The binder covered a mostly helical surface on the eukaryotic translation initiation factor 3 subunit K-like protein of Teleopsis dalmanni, where nonpolar side chains lay among a few charged and polar ones. All structures and outcomes here were computed rather than measured, with each effect judged by comparing predicted interfaces.

Target sequence: MAKLEVFKAKTTAVANIKDIINSIEKYNPANKAALEEYVQSQSADESYDLEAYLSLLQLYKFYPKMVNNDISYMILLKCLSQIQRADFSIAKALLLPQQLNDLTVKVIFHMSEYLESADFPAFWKLAYEIPAMFVNVKGFFDAIRRHICVLVGLTFKKINKSTLNLLLGNIDDAELIIWIKKNNWKLVDNMVEMNAATQNENEVVLNDIGLDDVITLLTHIE

Starting binder, a nanobody: QVQLVESGGGLVQAGGSLRLSCAASGYTSNWESMGWFRQAPGKEREGVAAMGNFFGATLYADSVKGRFTISRDKGKNTVYLQMDSLKPEDTATYYCAAKILTDGFSFKYQWGQGTQVTVSS

Here is the predicted structure of the unmutated complex.
Amino acid sequence: MAKLEVFKAKTTAVANIKDIINSIEKYNPANKAALEEYVQSQSADESYDLEAYLSLLQLYKFYPKMVNNDISYMILLKCLSQIQRADFSIAKALLLPQQLNDLTVKVIFHMSEYLESADFPAFWKLAYEIPAMFVNVKGFFDAIRRHICVLVGLTFKKINKSTLNLLLGNIDDAELIIWIKKNNWKLVDNMVEMNAATQNENEVVLNDIGLDDVITLLTHIE
Amino acid sequence: QVQLVESGGGLVQAGGSLRLSCAASGYTSNWESMGWFRQAPGKEREGVAAMGNFFGATLYADSVKGRFTISRDKGKNTVYLQMDSLKPEDTATYYCAAKILTDGFSFKYQWGQGTQVTVSS
């Protein structure tokens, strides 16, 4: 088990980090360790600071021999958890060629492609093969599920419960019911009924539609 | 492509210690996890300890918890198994294994040749 512990005195460390990234000190490689510890802290408690992430990636760009792969993966996953923002694309553009050739980075990029194309079953299949990657990025899967629920709610009037669960990563019934309740959706027999409606002429009822058809409809809206 | 080389086995008295190492050659960041399995004569191979590539997440078999410690040298792609308070029941061939990402974003296990650990009474 990794002994990643939450840093004590985080308030003082946060103030110091903000001073670093707002000054010329963000280019000073002596601050690498402090920035890395800050990123680890934010991953452990679900806080988010894009400026710090980008500063650290830029520091690696200036000093390629100082790259920390684990921290880079963590930054990419933090940015990916904010699917609705451009943050992942920005972080991706700052990576060195040696980082782009890294197989783990390529897996993260592949996961991002699945999320962008709304192929959520493929995303979960890949993510579940690497469970250790997500242990220290608290709330990552919940952020992905929140995004999926937003898309489903905007797209469908009702959806089969089993199909919804495939999109959410095949979670147990107790957890699935919690997600349904969080979204103020109704479960009637095996159908989940949503609050929001799209245009009536383009409404989709999924009781006669297969999974591949669901993926196609979600990508069409996006 | 990836080759796993174990070392550090040997003969030790009960209560003693050994440190096994497993060095992976090839791609330095292409494994998801590495770990140790063991097989005593006439018994099935069993998991002993494993470590994830990310942040050193660890898992131990109940029979070795508190006595064995898995660790890694982050820069050398090497995983160690520190075995303390060894018992005759720990006598086995110890194998290193890695779960490796392959082309096409799939995973396979790679195994080492094994190293013998013998714990005498």

Residues are numbered sequentially along each chain, without an antibody numbering scheme. At the start, CDR1 lay against target Leu103 and Ile130. CDR2 covered a patch that included target Asp70, Tyr73, Met74, Ala132 and Met133, while CDR3 reached across target Val107, His110 and Glu129. Each round modified the reference, meaning the best design so far, and was compared with it.

## Round 1: E32I+G52P

Binder Glu32 in CDR1 rested against target Ile130, and Gly52 in CDR2 only grazed target Ala132. On this prediction, E32I+G52P would make binding much stronger, and the pair became the reference.

Pro52 settled against Ala132, as did binder Leu59, while binder Ala57 formed a backbone-to-backbone hydrogen bond with it. Binder Phe55 also reached target Val137. Ile32 made only faint contacts. Proline may have steadied CDR2, and removing an acid near target Glu129 may have helped, but neither substitution was tested alone.

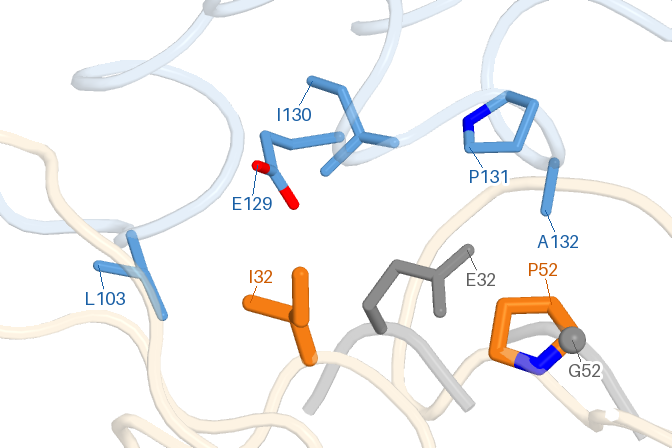
E32I+G52P near target Leu103, Glu129, Ile130 and Ala132, with old side chains gray, new ones orange and target residues blue. These views use one predicted model apiece and draw its polar contacts as dashes; the text follows the consensus of the predictions, so the two can differ.

## Round 2: F105Q

The ring of binder Phe105 in CDR3 lay across target Lys106, Val107 and His110. Following F105Q, the target was predicted to be bound far less well than by the reference, so Phe105 stayed.

The variant could not be placed reliably, leaving its contacts unknown. A flexible, polar amide was plausibly a poor replacement for a broad ring on this helix.

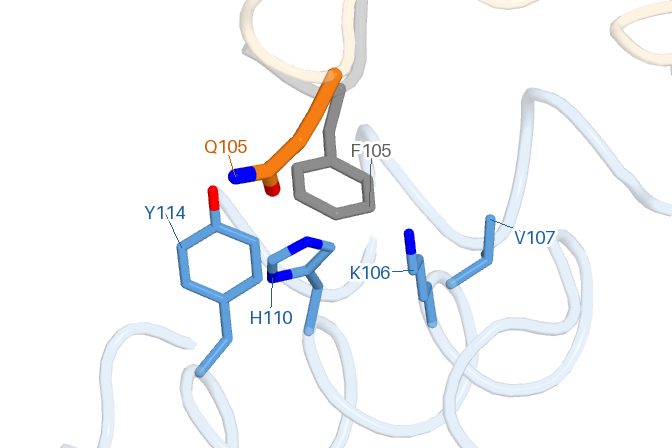
F105Q beside target Lys106, Val107, His110 and Tyr114.

## Round 3: P52Y

P52Y put a large aromatic residue in place of binder Pro52, which leaned on target Ala132. Predicted affinity improved greatly, and Tyr52 was carried forward.

Tyr52 kept the Ala132 contact while its surroundings shifted. Binder Ile32 closed onto target Leu103 and Ile130, and Phe54 onto target Tyr73. Binder Phe55 left target Leu77 and Val137, and the Ala57 hydrogen bond disappeared. Proline's rigidity was evidently dispensable. The gain may have come from better seating of the neighbouring residues, since position 52 found no new partner.

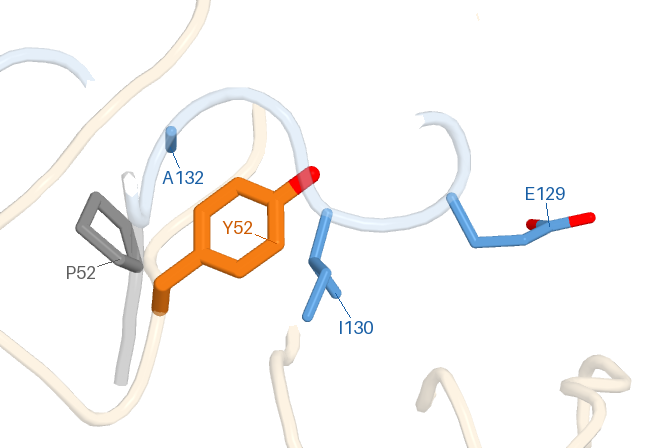
P52Y beside target Glu129, Ile130 and Ala132.

## Round 4: I32F+F54Y

Binder Ile32 touched target Leu103 and Ile130, while Phe54 in CDR2 sat among target Tyr73, Thr104, Ala132 and Met133. As modelled, I32F+F54Y would weaken binding, and neither substitution was kept.

Phe32 added contacts with target Thr104 and Val107, and Tyr54 retained the old partners, so the contacts did not explain the loss. Crowding at 32 or the cost of burying a hydroxyl at 54 could have been responsible.

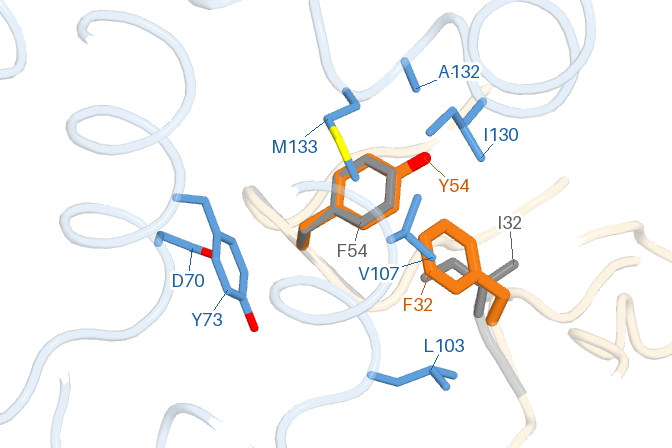
I32F+F54Y among target Tyr73, Leu103, Val107, Ile130, Ala132 and Met133.

## Round 5: A57L

Binder Ala57 in CDR2 just brushed target Ala132. With A57L, the target was expected to be bound about as well as by the reference, which stayed unchanged.

Leu57 lay against target Ala132 and Val135. Other gains included a backbone hydrogen bond from binder Phe107 to target Glu129. However, binder Lys99 lost its salt bridge to Glu129, and Phe107 left target Leu126. Gains and losses may simply have cancelled.

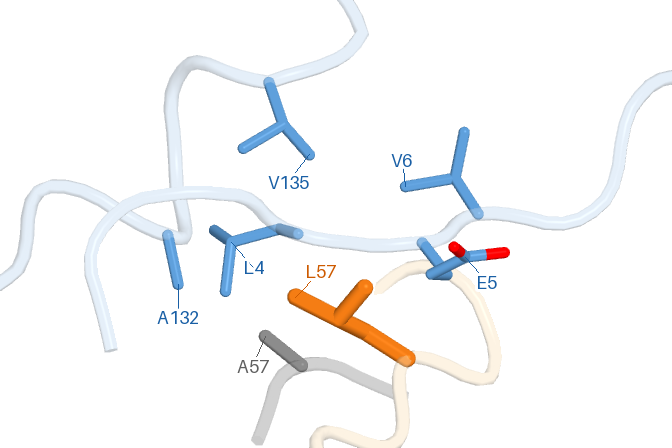
A57L beside target Ala132 and Val135.

## Round 6: F55I

Binder Phe55 in CDR2 nestled against target Asp70, Tyr73, Met74 and Met133, and its backbone hydrogen-bonded to Asp70. F55I exchanged the ring for a branched aliphatic chain. Computed affinity worsened sharply, and the reference stood.

Ile55 held on to Asp70, hydrogen bond included, but lost the other partners. New contacts from binder Tyr52 to target Ile130 and from Phe105 to target Val107 did not compensate. Hydrophobicity alone seemed insufficient, probably because isoleucine was too short to span this patch.

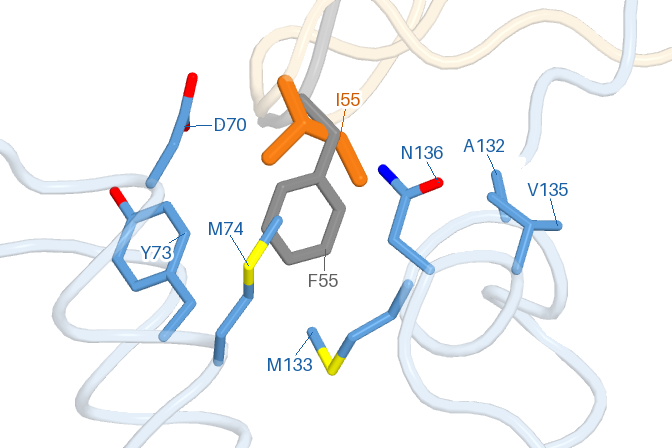
F55I among target Asp70, Tyr73, Met74 and Met133.

## Round 7: F54M+F105Q

Binder Phe54 contacted target Tyr73, Thor104, Ala132 and Met133, and Phe105 now met target Lys106 and His110. On this prediction, F54M+F105Q would make binding much weaker, so both rings were retained.

Met54 kept its predecessor's partners and added target Ile130, whereas Gln105 touched only His110. F105Q had been very costly alone in round 2 and could account for this loss, leaving the effect of Met54 unresolved.

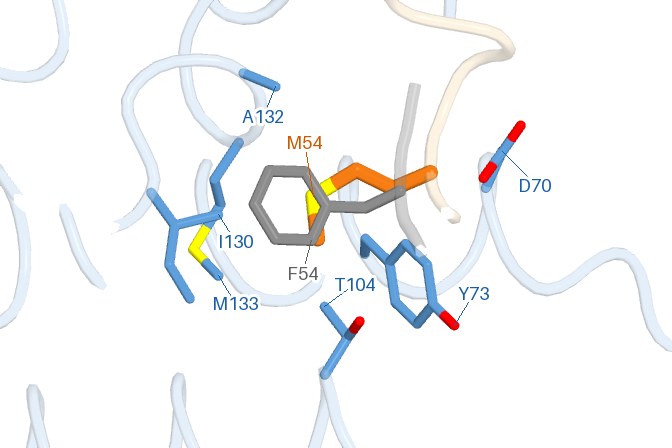
F54M among target Tyr73, Thr104, Ile130, Ala132 and Met133.

## Round 8: F55L+F107P

Binder Phe55 occupied the patch around target Tyr73 and Met74, and Phe107 in CDR3 covered target Leu126, Glu129 and Ile130. Following F55L+F107P, modelled binding fell far below that of the reference, and the pair was dropped.

No dependable bound arrangement emerged. Two interface rings had gone, and proline could also have distorted the CDR3 backbone, but the loss could not be assigned to either substitution.

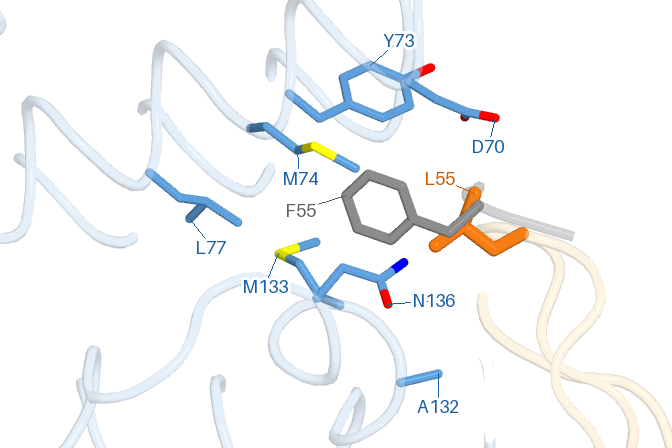
F55L among target Asp70, Tyr73, Met74, Leu77 and Met133.

## Round 9: F55M

F55M placed a long, unbranched side chain where binder Phe55 met target Asp70, Tyr73, Met74 and Met133. Predicted affinity was roughly maintained, and the reference kept Phe55.

Met55 preserved the backbone hydrogen bond and all of those partners except Met133. Set beside the isoleucine result, this suggested that reaching Tyr73 and Met74 mattered more than being aromatic.

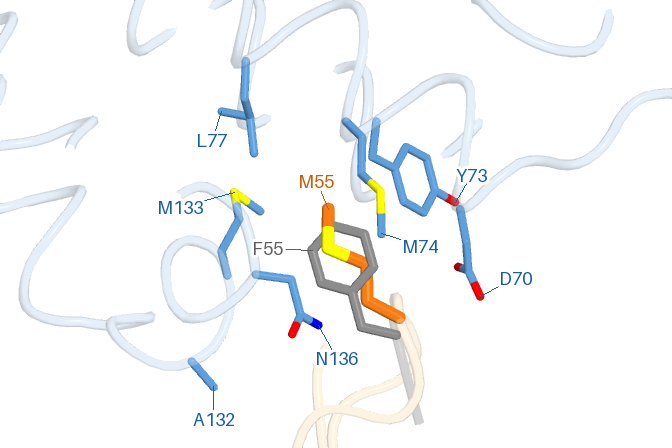
F55M among target Asp70, Tyr73, Met74 and Met133.

## Round 10: S29D+W31I

Binder Ser29 and Trp31, both in CDR1, had only glancing contact with target Leu103. According to the prediction, S29D+W31I would strengthen binding, and this variant became the reference.

Asp29 and Ile31 remained just as peripheral, and binder Ile32 lost its contact with target Ile130. The contacts therefore offered no explanation. An effect on the shape of CDR1 was possible, from either substitution or both.

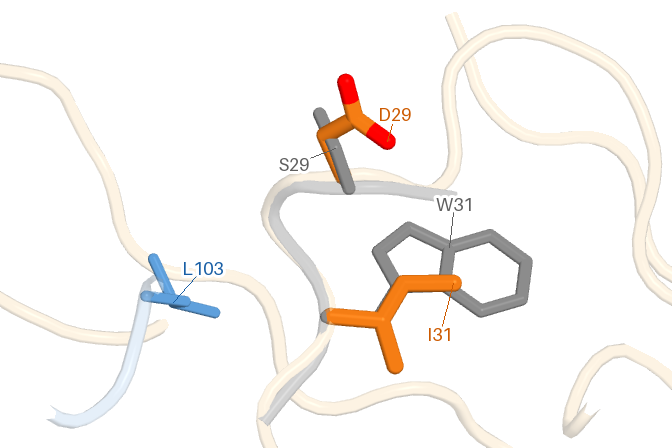
S29D+W31I beside target Leu103.

## Round 11: K99N+F105M

Binder Lys99 in CDR3 lay along target Glu129, forming a salt bridge with its side chain and a hydrogen bond to its backbone. Binder Phe105 rested on target His110. After K99N+F105M, the target was predicted to be bound less well than by the reference, which was retained.

Asn99 scarcely reached Glu129. Met105 still met His110, but binder Leu101 came away from target Val107. Losing the charge pair was a likely cost, although removal of the ring may have contributed.

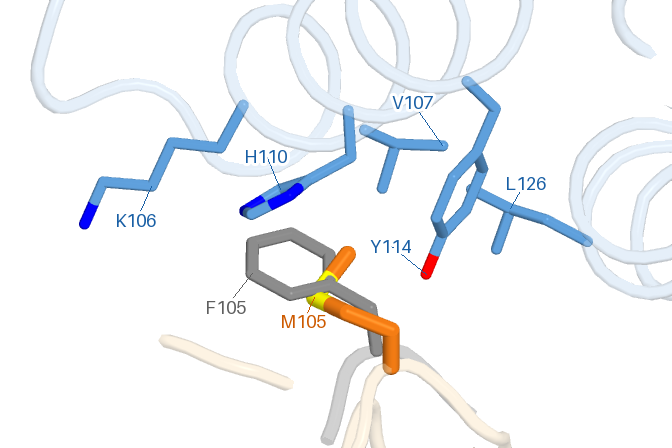
F105M beside target Lys106, Val107, His110 and Tyr114.

## Round 12: D29S+F55E

Binder Asp29 skimmed target Leu103, while Phe55 spanned the patch from target Asp70 to Met133. D29S+F55E restored the original serine and replaced the ring with an acid. Computed affinity dropped steeply, and neither substitution was adopted.

Ser29 stayed marginal, and binder Tyr52 gained a hydrogen bond to the backbone of target Glu129. Glu55 kept its backbone hydrogen bond but lost the packing and brought a negative charge close to Asp70. Those changes at 55 probably dominated, though the reversion at 29 was not tested separately.

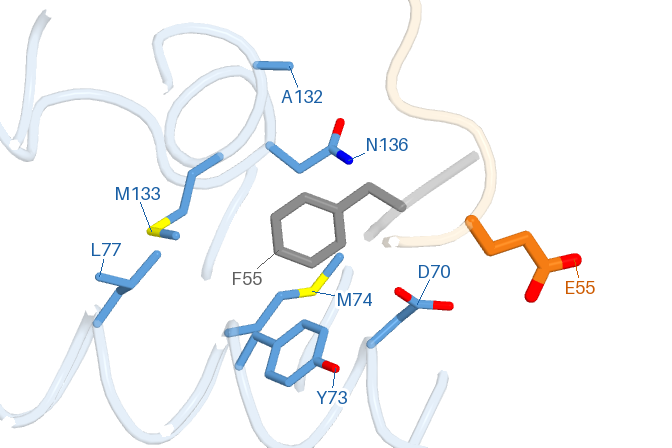
F55E among target Asp70, Tyr73, Met74 and Met133.

## Round 13: I31Y+F107M

Binder Ile31 lightly touched target Leu103, and Phe107 lay over target Leu126, Glu129 and Ile130. As modelled, I31Y+F107M would make binding weaker, so the reference held.

Tyr31 remained at the fringe. Met107 kept only Glu129, and binder Ile32 shifted from Leu103 to Ile130. Loss of the ring's nonpolar contacts seemed the likelier cause, but an effect of Tyr31 could not be excluded.

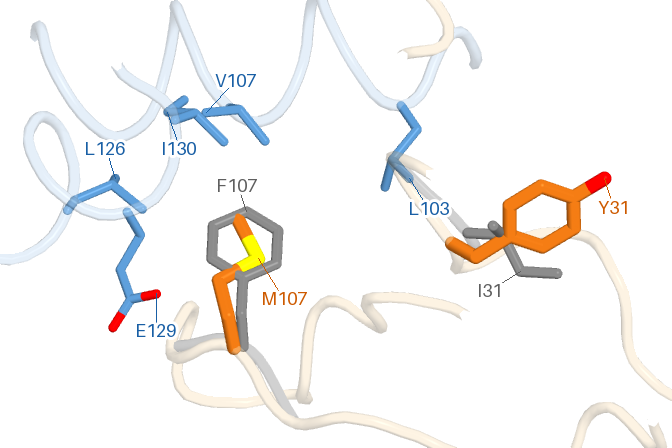
I31Y+F107M near target Leu103, Leu126, Glu129 and Ile130.

## Round 14: F55V+A57L

Binder Phe55 pressed against target Asp70, Tyr73, Met74 and Met133, while Ala57 hardly met target Ala132. Following F55V+A57L, the target was expected to be bound far more weakly than by the reference, and the pair was set aside.

Leu57 contacted Ala132, but Val55 retained only its backbone hydrogen bond to Asp70. Since A57L alone had been about neutral on an earlier reference, valine's short reach was the probable cause.

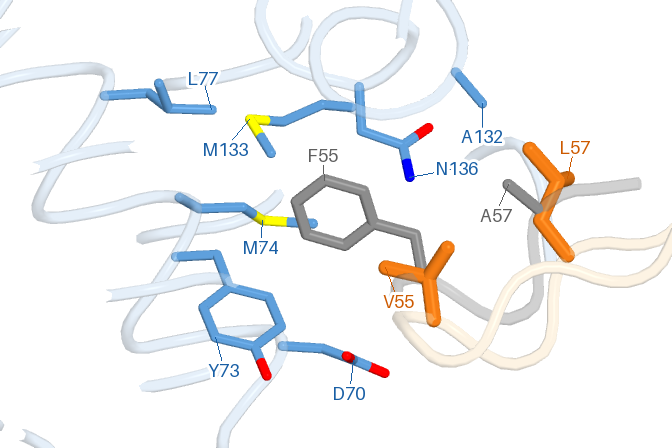
F55V+A57L among target Asp70, Tyr73, Met74, Ala132 and Met133.

## The best design and the target's preferences

The round 10 variant ranked best overall, carrying S29D+W31I+E32I+G52Y relative to the start. It was predicted to bind far better than the starting nanobody, and its interface was modelled with confidence.

Final sequence: QVQLVESGGGLVQAGGSLRLSCAASGYTDNIISMGWFRQAPGKEREGVAAMYNFFGATLYADSVKGRFTISRDKGKNTVYLQMDSLKPEDTATYYCAAKILTDGFSFKYQWGQGTQVTVSS

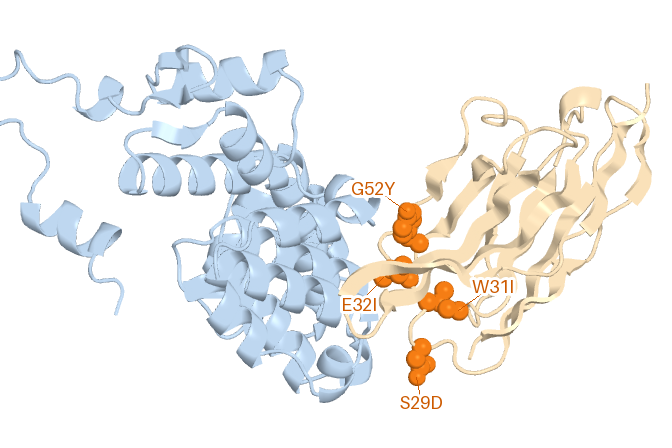
The whole final complex, with the target pale blue, the binder pale orange and side chains that differ from the start as orange spheres.

The predictions favored large hydrophobic side chains in CDR2 and CDR3. The clearest case was binder position 55, where phenylalanine or methionine reached target Tyr73 and Met74. Tyr52 was preferred over proline against target Ala132, and Phe105 over glutamine against target His110. Binder Phe54 near target Tyr73 and Met133, Phe107 over target Leu126 and Ile130, and the positive Lys99 at target Glu129 also appeared worth keeping, though each was changed only in a pair. Binder Leu101, on target Leu103 and Val107, was never varied. In CDR1, the favored combination was Ile32 against Leu103, with Asp29 and Ile31 at the edge.

The predictions argued against short, beta-branched residues at 55 and glutamine at 105. Less directly, they disfavored an acid beside target Asp70, shortening Lys99 to a neutral residue, and removing the ring at 107. Added bulk at 32 or 57 made more contacts, but the variants carrying it showed no better predicted binding.